Interviewer: We start with a nanobody against TsaB, the dimerization subunit of the tRNA threonylcarbamoyltransferase complex, from the Parcubacteria group.

Target sequence: MIMIINTADEAKVFVGLVNDAKLVSAKRFLARHRQAEKLLVAIDKILKQNKVTLSDLTGVAVVTGPGPFTALRIGVVTANTLAWSLQCPVLGIKNDEFTNDRSLAKLVSEKMKHQQRGIVVPFYNKEPNITKKK

Starting design: QVQLVESGGALVQPGGSLRLSCAASGFTVSTANMRWYRQAPGKEREWVATILRIGGLTAYEDSVKGRFTISRDDARNTVYLQMNSLKPEDTAVYYCAKFDVDDDDDDRVDSWGQGTQVTVSS

Predicted complex (target, then binder):
Amino acid sequence: MIMIINTADEAKVFVGLVNDAKLVSAKRFLARHRQAEKLLVAIDKILKQNKVTLSDLTGVAVVTGPGPFTALRIGVVTANTLAWSLQCPVLGIKNDEFTNDRSLAKLVSEKMKHQQRGIVVPFYNKEPNITKKK
Amino acid sequence: QVQLVESGGALVQPGGSLRLSCAASGFTVSTANMRWYRQAPGKEREWVATILRIGGLTAYEDSVKGRFTISRDDARNTVYLQMNSLKPEDTAVYYCAKFDVDDDDDDRVDSWGQGTQVTVSS
Repeated sequence: MIMIINTADEAKVFVGLVNDAKLVSAKRFLARHRQAEKLLVAIDKILKQNKVTLSDLTGVAVVTGPGPFTALRIGVVTANTLAWSLQCPVLGIKNDEFTNDRSLAKLVSEKMKHQQRGIVVPFYNKEPNITKKK
Repeated sequence: QVQLVESGGALVQPGGSLRLSCAASGFTVSTANMRWYRQAPGKEREWVATILRIGGLTAYEDSVKGRFTISRDDARNTVYLQMNSLKPEDTAVYYCAKFDVDDDDDDRVDSWGQGTQVTVSS
């Protein structure tokens, strides 16, 4: 299974689980406060509700932008940390590469087949982040 | 059955550091989601930090971010809160909490500790 994280759209949070190019579960909500913690809780909740363990994840995808600086960083840092802990690939997706949840799930499934381990970086076209390297 | 015992609270000067401990029994901390909360006099209990069972993922309340670090030691079955650059507004009783996200209320806490007093005063 692949996990998808998207926090690139202001206070909106999306977490999805993809199996065989299909979005099998998703959580979508607004988090005006405690967005980082609410993202973490949503990740654990979606895994638990679908009876998925961390070892069942074979990759993590995250929307890297463009988007608001603070919100984008929350999703990207979470995805990189999770993929590092799981020893699995992390994949960056830009907002203009998909149009809906179905197209996102198909795109992620296809790109993950060729993805190697590494780190994704946010796309901060709107507002440079001078603290992202330290 | 499940017990959480906080310790390490003290009187400390502004700018000082403390490390709080939460010794757990009746479950394994590596398989649980854990939080620290605090309650200042006359205020409601407020969330401070979270560490998830998954991947060691952590999150912090904005006013403590960069100063506080939540961690755990699986061998000692203990959760820690390292508090640096302490300020008078950090004065509170600090509570360790175990929570589960399988019910309708993500803010619901399964178990609380008894608390440990932190006082930051010049």

With residues numbered sequentially along each chain, not by an antibody scheme, how does it sit?

Designer: Mostly along a helical face. The binder's Arg35 and Thr50 engage target Glu37, while its Asn33 and Arg53 engage target Asp44. CDR2 leucines cover target Leu40, and CDR3 reaches target Val41, Lys45 and Lys48. All structures and binding outcomes here are computed, not measured.

Interviewer: Real talk, is D100N bad news for binding?

Designer: No, the prediction is neutral. In CDR3, Asp100's salt bridge to target Lys48 becomes a hydrogen bond, so the charge seems dispensable. The start remains the running best.

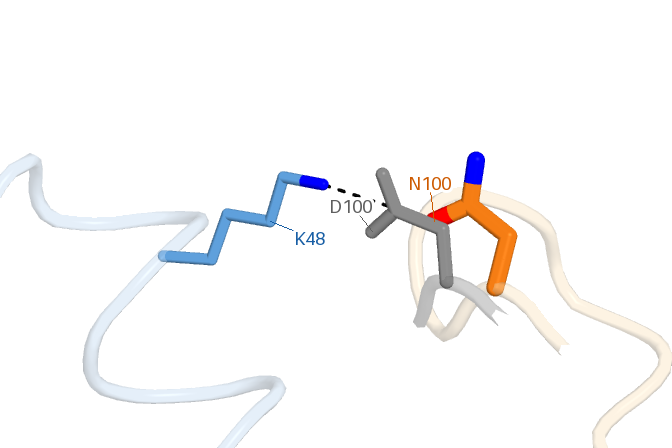
D100N beside target Lys48, with the old side chain gray, the new one orange and target residues blue. The close-ups each come from a single predicted structure, whose polar contacts are dashed; the text goes by what most predictions agree on, which may be fewer bonds.

Interviewer: Were the binder to carry T50N, how would it fare?

Designer: Likely far worse than the running best. Thr50 in CDR2 both rests against target Glu37 and hydrogen-bonds to it. The mutant has no reliable modelled placement, so I can only infer that asparagine, though polar, has the wrong shape.

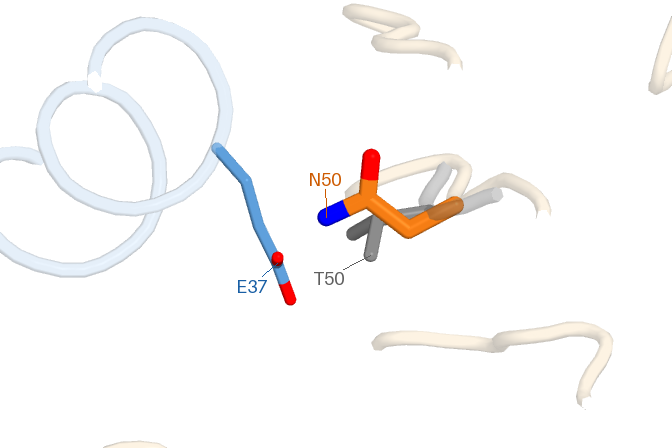
T50N with target Glu37.

Interviewer: Any binding benefit from T58H/F99T?

Designer: None, it's a large predicted liability. Thr58 in CDR2 only grazes target Leu40, as Phe99 in CDR3 does target Glu37 and Val41. Such light contacts don't explain why the mutant can't be placed with confidence, and neither edit can be singled out.

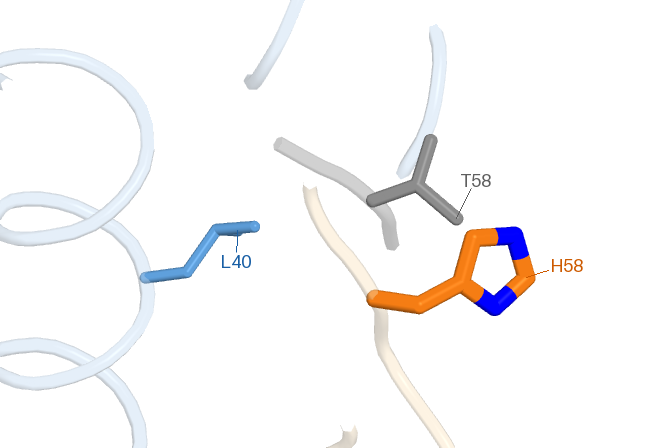
T58H with target Leu40.

Interviewer: Is D102L bad news for binding?

Designer: No, good news: predicted binding rises. Asp102 in CDR3 has no steady partner, whereas leucine lies against target Lys48 and Gln49, probably using the nonpolar stretches of those side chains. The binder's Arg53 and Phe99 also gain packing, though its Asp100 loses the salt bridge. This becomes the running best.

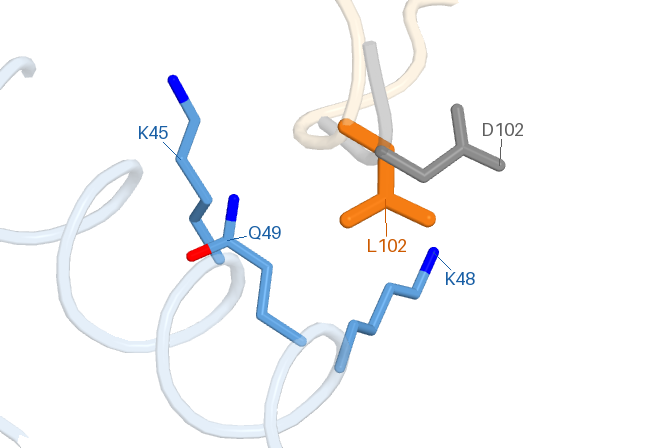
D102L with target Lys45, Lys48 and Gln49.

Interviewer: How would that design fare with T50H?

Designer: Likely far worse. No dependable pose emerges to replace threonine's hold on target Glu37. Both asparagine and histidine do badly here, which suggests room for only a small hydrogen-bond donor.

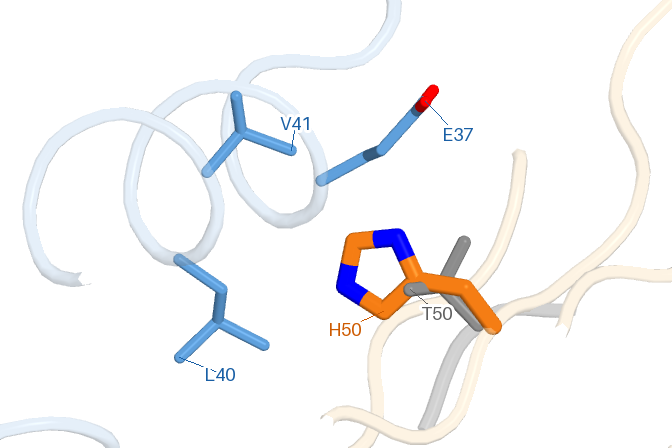
T50H with target Glu37, Leu40 and Val41.

Interviewer: Any benefit from T58M/F99M?

Designer: None, predicted binding falls steeply. In the running best, binder Thr58 skims target Leu40 and binder Phe99 presses on target Val41, but the mutant's placement is uncertain. Losing the aromatic ring may matter, although both mutants that remove it also change Thr58.

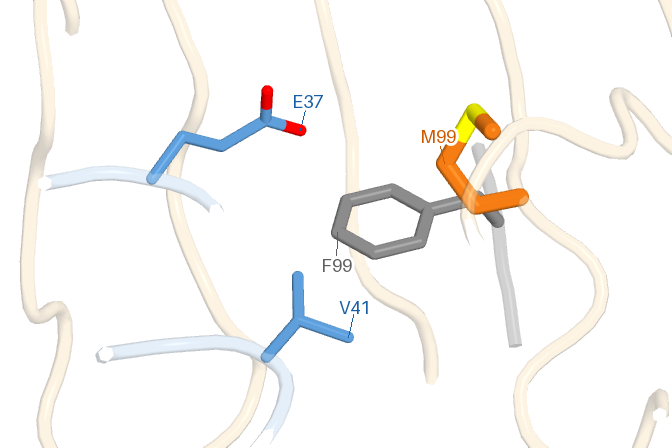
F99M with target Glu37 and Val41.

Interviewer: Frankly, does G55L hurt binding?

Designer: No, it's predicted to help. Gly55 in CDR2 makes a backbone hydrogen bond to target Ser85, whereas leucine nestles against target Leu54 and Ser85. That added nonpolar surface apparently outweighs some packing lost by binder Leu57 and Ala59. G55L joins D102L in the running best.

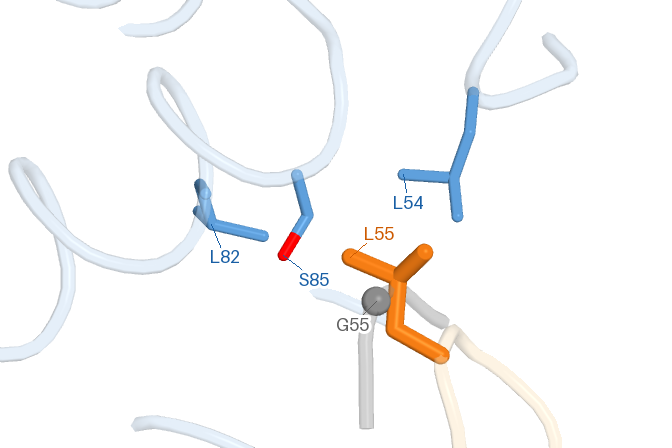
G55L with target Leu54, Leu82 and Ser85.

Interviewer: Were the binder to carry D103S/D106W, how would it compare?

Designer: Likely better, and both CDR3 edits carry forward. Position 103 keeps its backbone hydrogen bond to target Lys45. Asp106 touches target Val41 and pairs with Lys45, while tryptophan spreads across target Phe29, Lys38 and Val41. Binder Asp104 takes over the Lys45 salt bridge, and binder Asp107 loses its own to target Lys38. The broad ring is a plausible contributor, but no mutant separates the edits.

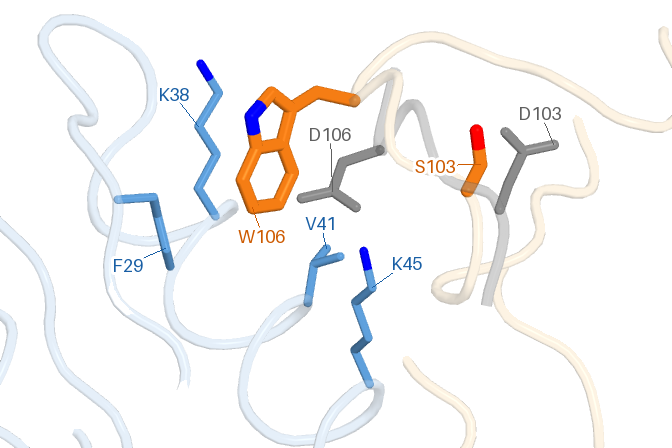
D106W and D103S with target Phe29, Lys38, Val41 and Lys45.

Interviewer: Any binding benefit from V101D?

Designer: None, it's a major liability in the prediction. Val101 in CDR3 sits among target Val41, Asp44, Lys45 and Lys48. Aspartate gains a salt bridge to Lys48 but brings negative charge close to Asp44, and binder Arg53 and Leu102 lose packing. Repulsion and lost packing probably outweigh the new bridge.

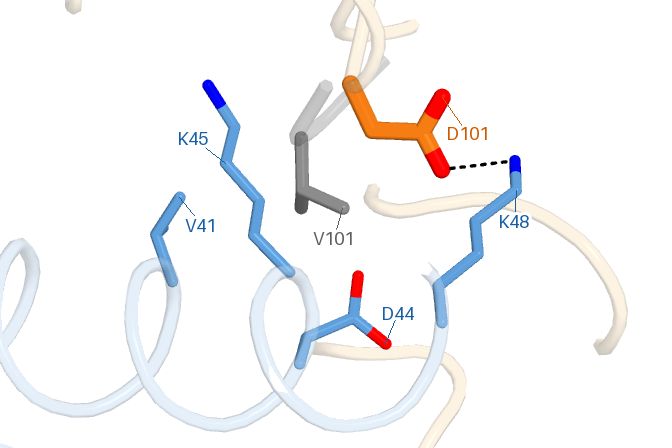
V101D with target Val41, Asp44, Lys45 and Lys48.

Interviewer: Is N33Q bad news?

Designer: Yes, modelled binding suffers badly. Asn33 in CDR1 hydrogen-bonds to target Asp44, while glutamine merely brushes that residue and Val41. Binder Thr50 also lets go of target Glu37, and binder Leu57 of target Leu40. The extra methylene seems to disturb the surrounding fit.

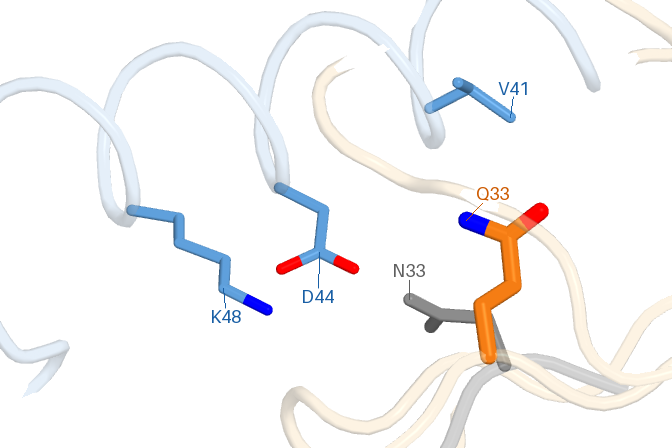
N33Q with target Val41, Asp44 and Lys48.

Interviewer: How would the binder fare with L55V?

Designer: Likely on par with the running best, which keeps Leu55. Valine trades leucine's packing against target Leu54 and Ser85 for a backbone hydrogen bond to Ser85. Binder Leu57 regains target Thr81, while binder Asp104 loses its bridge to target Lys45. The exchanges appear to balance.

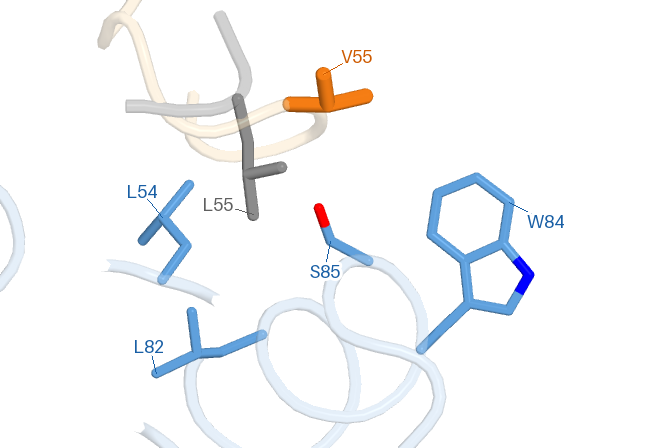
L55V with target Leu54, Leu82, Trp84 and Ser85.

Interviewer: Anything to gain from V101T?

Designer: No predicted benefit, no harm, so Val101 stays. Threonine keeps valine's packing against target Val41, Asp44 and Lys45, and hydrogen-bonds to Asp44 and Lys48. Binder Asp100 regains its salt bridge, while binder Leu102 loses target Gln49. Set beside V101D, this suggests the site accepts polarity in an uncharged side chain shaped like valine.

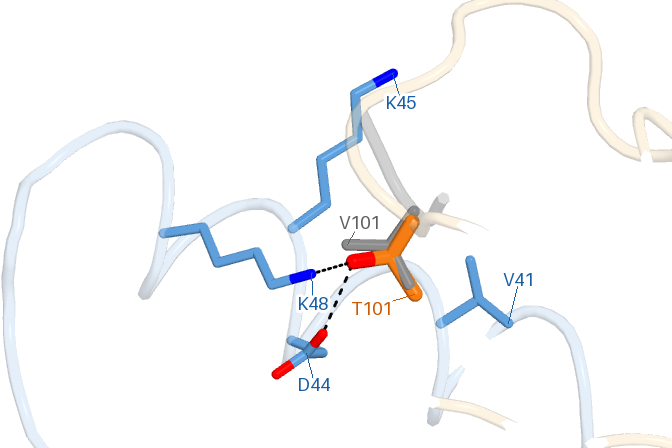
V101T with target Val41, Asp44, Lys45 and Lys48.

Interviewer: Real talk, is L52D/D107R bad news?

Designer: Yes, expected binding drops sharply, and the mutant has no trustworthy pose. Leu52 in CDR2 covers target Leu40, and Asp107 in CDR3 forms a salt bridge with target Arg34. Putting a charge against leucine could be costly, as could facing arginine with arginine, but their shares are unknown.

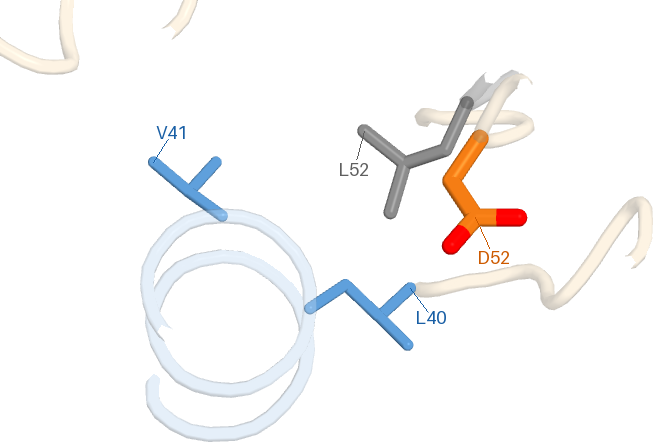
L52D with target Leu40 and Val41.

Interviewer: Were the binder to carry D100Q/D104Q, how would it do?

Designer: Likely far worse. In CDR3, Asp100 hardly reaches target Lys48 and Asp104 pairs with target Lys45, while neither glutamine finds a lasting contact. Less negative charge near those lysines may matter. Still, D100N is tolerated and L55V loses the Asp104 bridge harmlessly, so the contacts don't fully explain the drop.

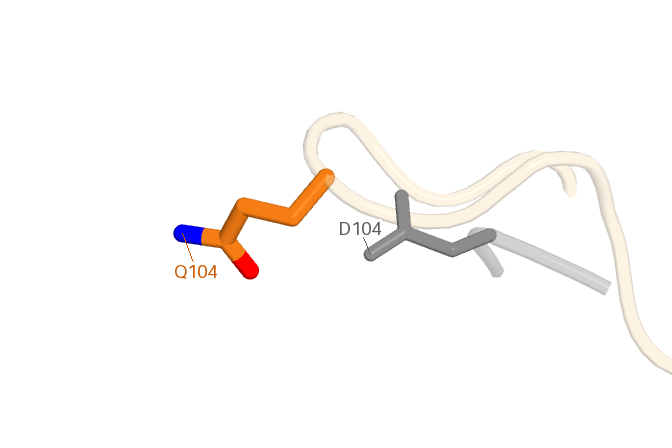
D104Q, with the old binder laid onto the new pose and no target residue close enough to draw.

Interviewer: Any benefit from R35Q?

Designer: None, it's computed to be far worse. Arg35 in CDR1 forms a salt bridge with target Glu37 despite lying near target Arg34. Glutamine removes that repulsion but offers Glu37 only a hydrogen bond, and binder Val101 slips off target Val41. The bridge seems worth the awkward neighbor.

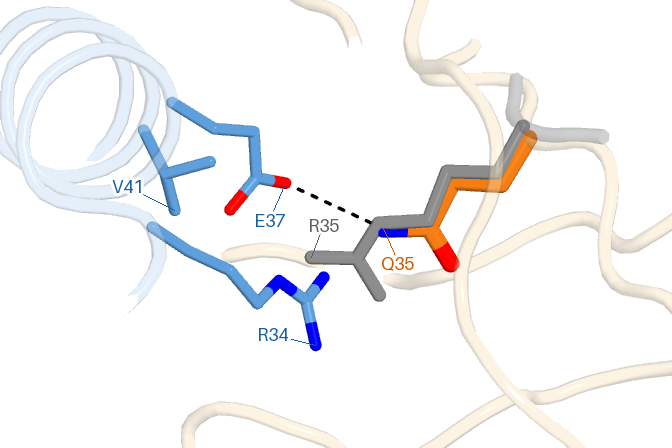
R35Q with target Arg34, Glu37 and Val41.

Interviewer: Does I54S hurt binding?

Designer: Yes, predicted binding suffers. The binder's Ile54, in CDR2, leans on target Asp44 and Leu54, and serine keeps only the latter. Binder Arg53 also loses packing against target Lys48. Binder Leu55 reaches target Leu86 and binder Asp100 regains its bridge, but these apparently can't make up for the missing nonpolar bulk.

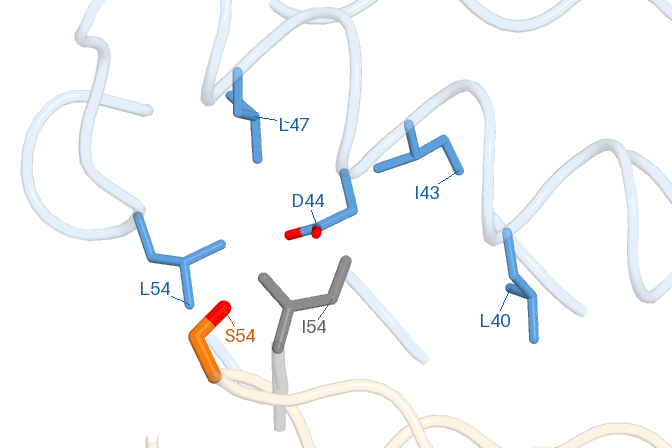
I54S with target Leu40, Ile43, Asp44, Leu47 and Leu54.

Interviewer: Which design ranks highest overall?

Designer: The one carrying G55L/D102L/D103S/D106W. It's predicted to bind far better than the start, with a confidently modelled interface.

Its sequence: QVQLVESGGALVQPGGSLRLSCAASGFTVSTANMRWYRQAPGKEREWVATILRILGLTAYEDSVKGRFTISRDDARNTVYLQMNSLKPEDTAVYYCAKFDVLSDDWDRVDSWGQGTQVTVSS

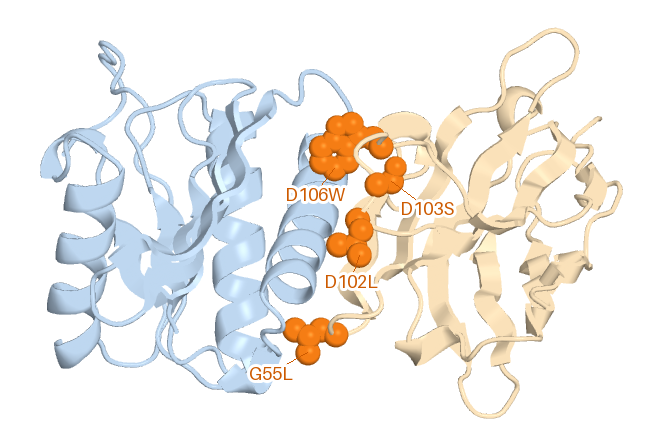
The whole final complex, with the target pale blue, the binder pale orange and side chains that differ from the start as orange spheres.

Interviewer: So what does this target want from a binder?

Designer: The predictions favor closely fitted polar partners for its acidic residues: the binder's positive Arg35 and small Thr50 at target Glu37, and its short Asn33, alongside Arg53, at target Asp44.

Around these, they favor nonpolar packing. In CDR2, that means Leu52 and Leu57 over target Leu40, a bulky Ile54, and leucine or valine at 55. In CDR3, it means valine or threonine at 101, leucine at 102 against target Lys48 and Gln49, and Trp106, introduced with Ser103, over target Phe29, Lys38 and Val41. The binder's Asp104 and Asp107 complement target Lys45 and Arg34.

On the binder, the predictions argue against enlarging 33 or 50, neutralizing 35, putting serine at 54 or placing an acid at 101. From paired edits only, they also disfavor replacing Thr58 and Phe99 together, neutralizing both 100 and 104, and combining an acid at 52 with a base at 107.